Q: The target is TsaE, a tRNA threonylcarbamoyladenosine biosynthesis protein from an Acidobacteriota bacterium. Its sequence: MGEIFPEEVQTDSAAATRAWGSRLAGHLGAGSVVLLFGELGAGKTCLVKGIAAGLGLDPRRVHSPSFIMVNCYEGQPPLNHVDLYRLEEGEDFSDLGLEELFRGTGVTVVEWAERLPVQARPLPRWEIELEHAGADNRRLRLHILSAHQPFR

The starting minibinder, 65 residues long: MPKRLVQTFNFKDGAEITLTNEIYPDGKVDATMETRGATAKQLRKALREFLKFHRFAKRLARKLQ

Computed backbone of the complex, before any changes:
């Protein structure tokens, strides 16, 4: 039996956020989808680096340059990092074609998932809300949504 | 040094999309899709091409092993 993973945590540093992501990765497997929500600077890319480290990838390979929308990093499992930040506001992104990634064998992590319409969000999925919590503190809330379970 | 495979798409409206695959000596392939100014329709097409390109690069990497 695995440890109970906390559904809410407050972190006080980038290192703490990365550590939480690394522990989360232990619960992720082939085909897992993680949607990240939160404002600029709330720690989403930092969390992705933690997840990558937990999957055995070099977290220094993970970065979010201004124009990158998709990075696929081969590994076991692969990591697909999607960043929707630069998509044009007002456009309809319901049919981007991301479902091929979601159905594949990788762990797919989507930053700025607010831009992904609800009908395009796959089940099962992990949703993580990241918020500023004063100074260098961040609050992370995890929700796990399953195709065969009622909403909580 | 990884081998790099690159495709660039320049659209009449000024949008630019670049697809990159990097084939490492150990046979692993990392792929990147970069976009600037693209519409949702252009992004959908580019994502399909990106995934095809990535599959091709992985097949090529296996042959190089």

Where do they meet?

A: The binder's third strand pairs with the target's strand M69 to Y73 and its flanking loop residues. The binder's helix lies against target F93 to L101. Salt bridges join binder D30, R44 and R55 to target R61, D95 and E100, respectively. All structures and outcomes here are computational predictions, with no experimental measurements behind them.

Q: Taking the binder's mutations in turn, what does H54->D + R55->Y do?

A: The modelled interface deteriorates sharply, and the mutant cannot be placed reliably. In the starting helix, H54 only grazes target C72, while R55 pairs with target E100. Trading that positive charge for tyrosine and adding an acid nearby probably suits this acidic patch poorly, though the two effects cannot be separated.

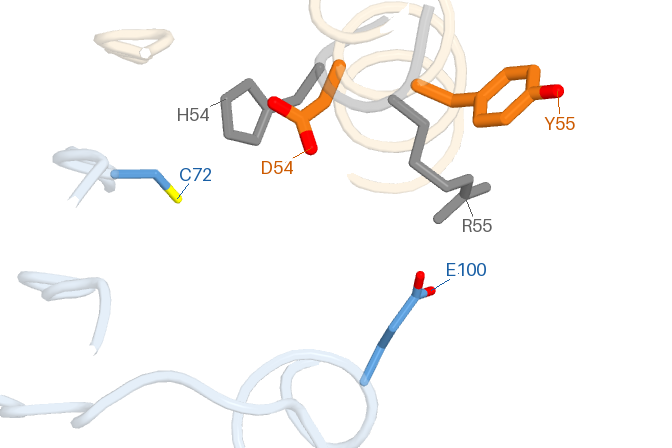
H54->D + R55->Y overlaid on the earlier pose near target C72 and E100, with old side chains gray, new ones orange and target residues blue. These views use one predicted model apiece and draw its polar contacts as dashes; only those that persist from model to model count as bonds in the text.

Q: What about A31->I?

A: It comes out far behind the start in the prediction, with no trustworthy binding position. A31, in the pairing strand, hydrogen-bonds to target C72 backbone to backbone. Isoleucine could make the same bond, so the likely difficulty is room for its branched side chain.

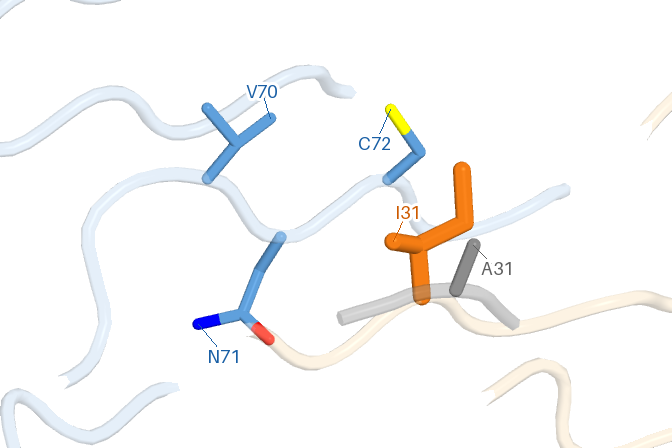
A31->I overlaid on the earlier pose, beside target V70, N71 and C72.

Q: And T35->K, further along that strand?

A: The modelled interaction gets stronger, making this the running best. Threonine rests against target M69. Lysine keeps the backbone bond to F67 but reaches another target loop, lying along R86 and L87, hydrogen-bonding to the R86 backbone and forming a salt bridge with E88. Its length and positive tip seem to suit that loop. Binder M33 also gains contact with target V70.

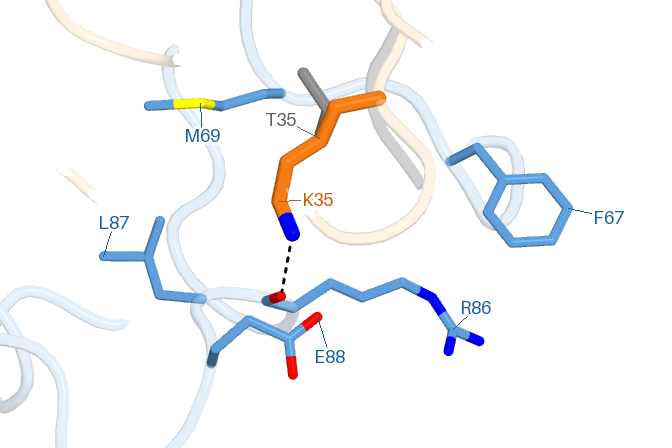
T35->K with target F67, M69, R86, L87 and E88.

Q: With K35 carried forward, how does A31->I + A38->S fare?

A: The modelled interface deteriorates badly, leaving the binder's placement uncertain. Binder A38 is a loop residue that just brushes target E88. The isoleucine opposite target C72 is already disruptive alone, so this says little about the serine.

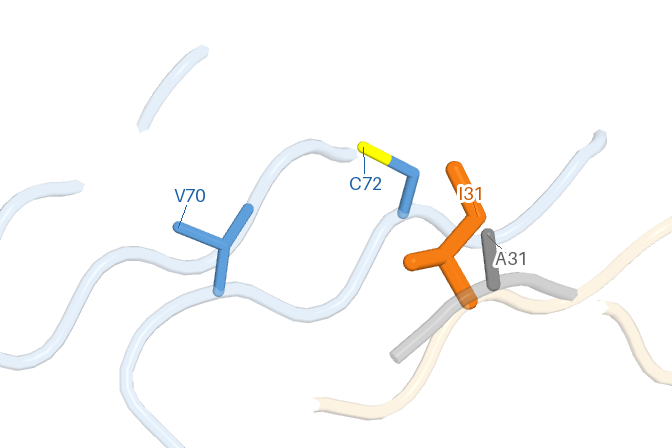
A31->I from this mutant, overlaid on the earlier pose near target V70 and C72.

Q: What happens with K35->M?

A: The modelled interaction gets weaker. Methionine keeps the backbone bond to target F67 and the contact with L87, but loses R86 and the E88 salt bridge. The binder's helix also loses hydrogen bonds to target E91 and D95 and L43's contact with target L96, although R44 gains target G97. Methionine is long but uncharged, suggesting that lysine's charged tip matters.

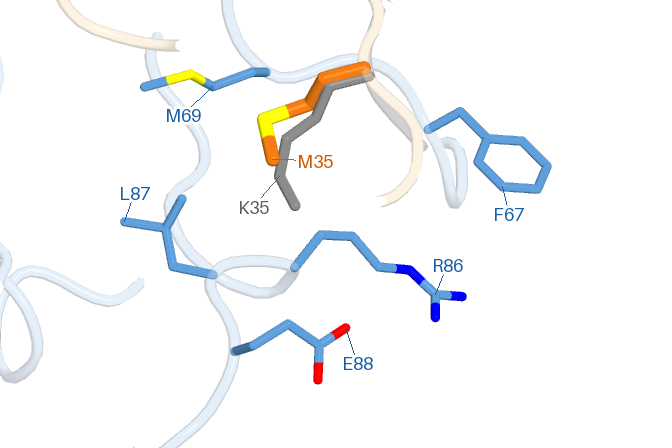
K35->M with target F67, M69, R86, L87 and E88.

Q: And E34->R + K35->D?

A: This mutant falls far behind in the prediction, and no dependable complex emerges. In the running best, binder E34 lies against target F67 and I68. Aspartate at 35 would bring a short, negative side chain to the spot where lysine pairs with target E88. That is a plausible cause, but the arginine may contribute.

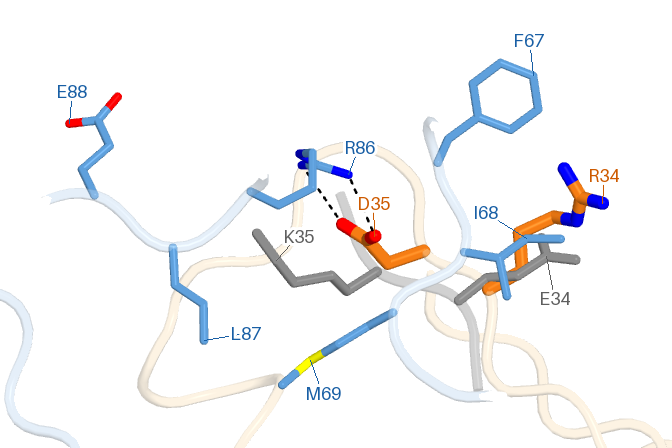
E34->R + K35->D with target F67, I68, M69, R86, L87 and E88.

Q: What does A31->F + A40->F give?

A: A much weaker modelled interaction, with no settled docking position. Binder A40, in the helix, sits against target F93 and makes a backbone hydrogen bond to E91, while A31 lies opposite target C72. Large rings could crowd either site, and this mutant cannot tell which.

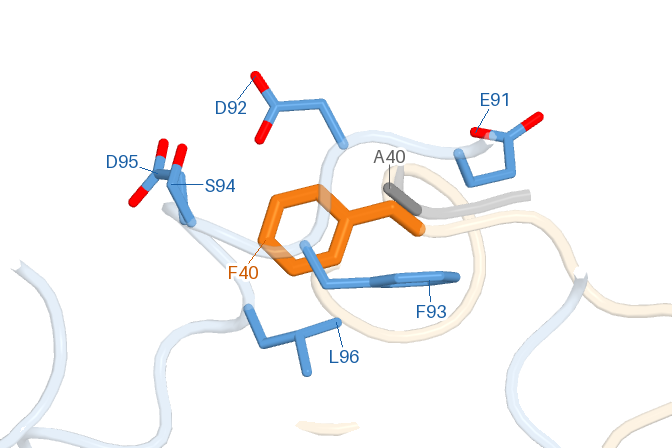
A40->F overlaid on the earlier pose, beside target E91 through L96.

Q: How about L43->G, in the helix?

A: The modelled interface deteriorates greatly. Leucine bridges target M69 and L96, whereas glycine makes no lasting contact. Binder M33 picks up target M69, and binder E34 loses target F67. Removing the side chain probably leaves a hydrophobic cavity, and glycine also tends to destabilize helices.

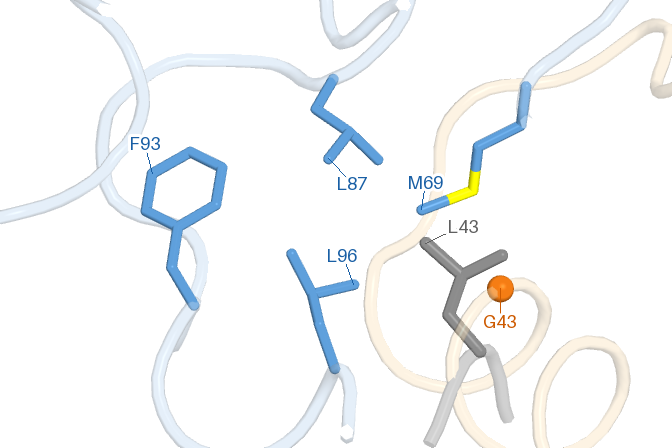
L43->G with target M69, L87, F93 and L96.

Q: What is the result of A40->Y + R44->N?

A: It comes out well behind in the prediction. Tyrosine touches target L87, E91, D92 and F93, but the backbone bond to E91 disappears. Asparagine stays against target D95 and L96 without arginine's salt bridge or hydrogen bond to D95. Binder E34, K35 and L43 each lose contact with a neighbor, while M33 gains target M69. The ring may displace useful packing, or the lost charge may be responsible.

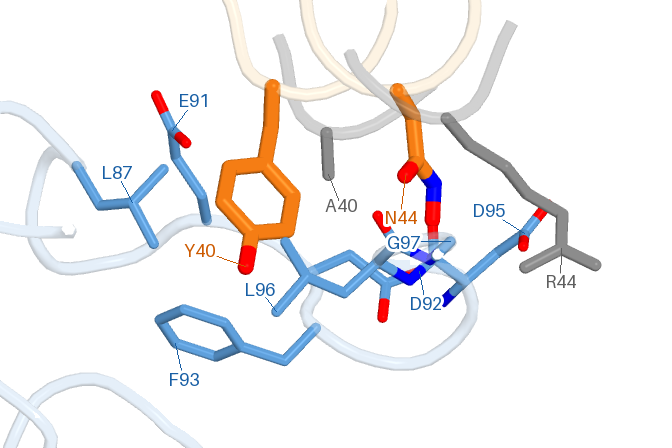
A40->Y + R44->N with target L87, E91, D92, F93, D95, L96 and G97.

Q: And L51->P?

A: The modelled interaction gets far weaker. Leucine contacts target E100 and L101, and proline keeps only E100. Along the helix, binder R44 loses its salt bridge to target D95, L47 shifts from target G97 to L96, and K58 leaves target E74. Proline lacks the backbone NH that a helix uses, so distortion could explain these scattered changes.

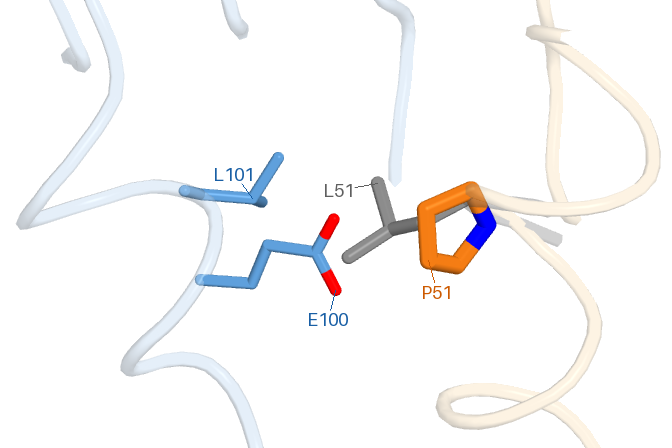
L51->P with target E100 and L101.

Q: What about K28->L + R44->K?

A: The modelled interface improves, and this becomes the running best. At binder position 28, in the pairing strand, lysine hardly reaches target E74, while leucine settles against it. K44 gives up arginine's hydrogen bond to the target D95 backbone but retains the salt bridge and the packing with D95 and L96. Neither mutation appears alone, so the gain belongs to the pair.

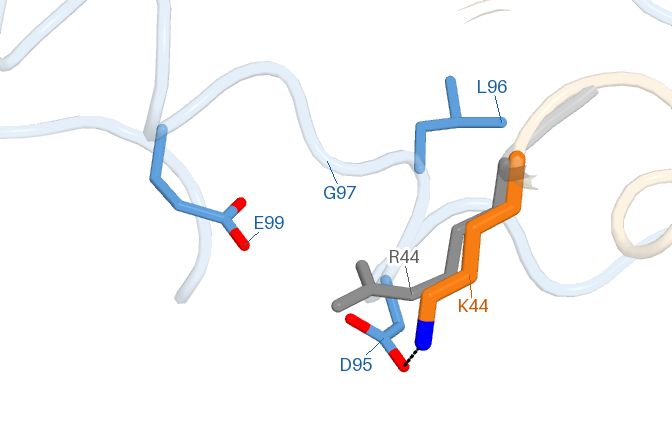
R44->K with target D95, L96, G97 and E99.

Q: With L28, K35 and K44 in place, what does E22->D + M33->F do?

A: The prediction is essentially unchanged, so the running best stays. Binder E22, in the second strand, only skims target H63, and the shorter aspartate has no steady partner. F33 keeps methionine's backbone bonds to target M69 and V70 and its packing on V70, adding side-chain contact with M69.

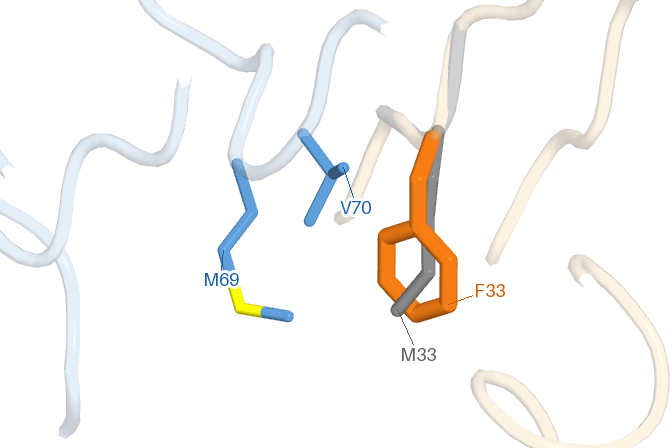
M33->F from the double mutant, with target M69 and V70.

Q: And M33->F alone?

A: It comes out level in the prediction and is not kept. The ring again covers target M69 and V70, and binder K35 gains contact with M69. Either hydrophobic side chain seems adequate here. The similar result with and without D22 suggests that mutation matters little.

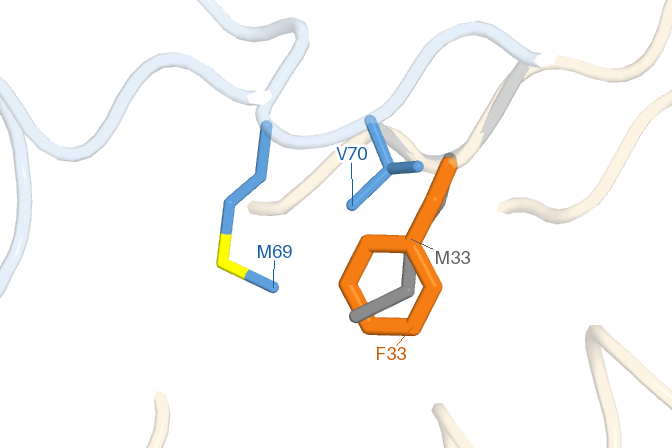
M33->F alone, with target M69 and V70.

Q: How does A31->L + R36->L fare?

A: The modelled interface deteriorates severely, and the binder's position becomes unclear. Binder R36 normally rests on target F67 near the strand's end, and its replacement may play a part. Still, every mutant that enlarges A31 fares this way, consistent with tight space beside target C72.

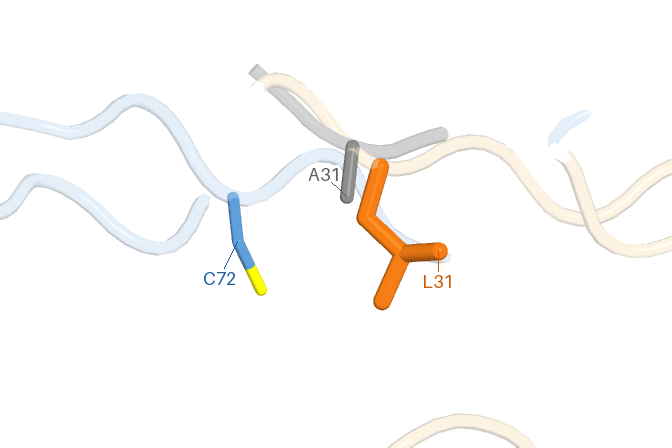
A31->L with target C72.

Q: What about Y24->L, in the second strand?

A: The modelled interaction holds about steady, and the running best is retained. Tyrosine scarcely meets target R61, whereas leucine lies against it. Meanwhile, binder D30 loses its hydrogen bond to the target E74 backbone, so the changes may offset each other.

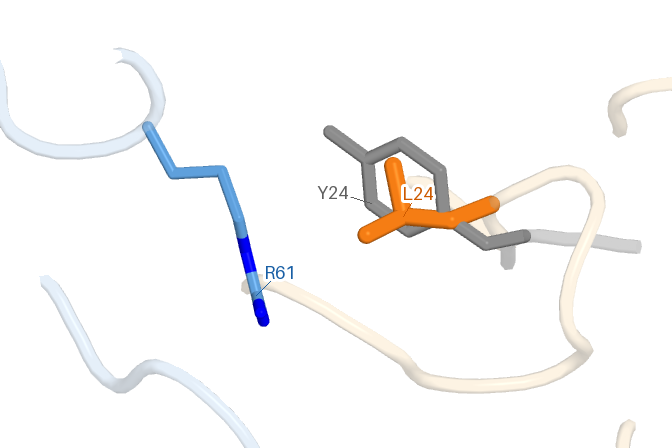
Y24->L with target R61.

Q: And E34->A?

A: The modelled interface is about the same, and the mutation is not carried forward. Alanine keeps contact with target I68 but loses F67. Glutamate's charge and length appear dispensable here.

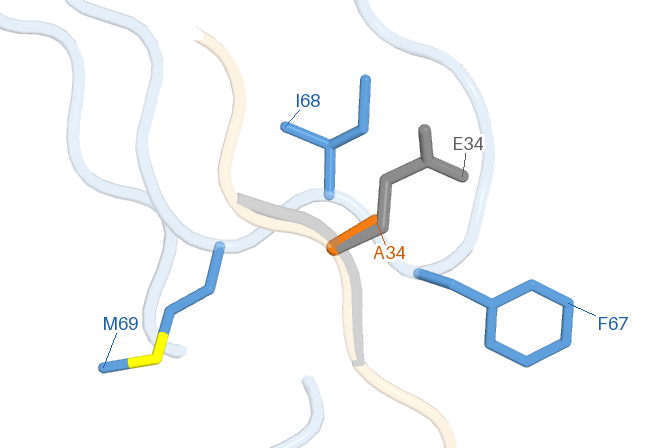
E34->A with target F67, I68 and M69.

Q: Which design is best overall?

A: The one carrying K28->L + T35->K + R44->K. It comes out ahead of the start in the prediction, with a confidently modelled interface. Its sequence: MPKRLVQTFNFKDGAEITLTNEIYPDGLVDATMEKRGATAKQLKKALREFLKFHRFAKRLARKLQ

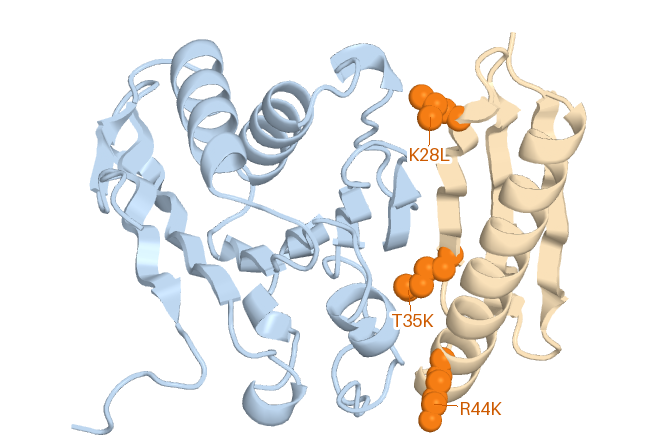
The final complex, with the target pale blue, the binder pale orange and the side chains that differ from the start as orange spheres.

Q: What does this target want from a binder?

A: The predictions favor a strand, binder V29 to K35, paired along target F67 to E74. Alanine suits position 31, methionine or phenylalanine suits 33, and 34 tolerates alanine. Lysine is preferred at 35, reaching target R86 and L87, although its E88 salt bridge is absent from the final model.

On the helix, they favor hydrophobic L43 against target M69 and L96, with L51 intact and L47 and F50 completing that face. Positive side chains at 44 and 55 meet target D95 and E100, while binder D30 meets target R61. L28 with K44 is favored as a pair.

They disfavor bulk at 31, glycine at 43 and proline at 51. Rings at 40, an acid at 35 or 54, and loss of charge at 44 or 55 also look unfavorable, though that evidence comes only from double mutants.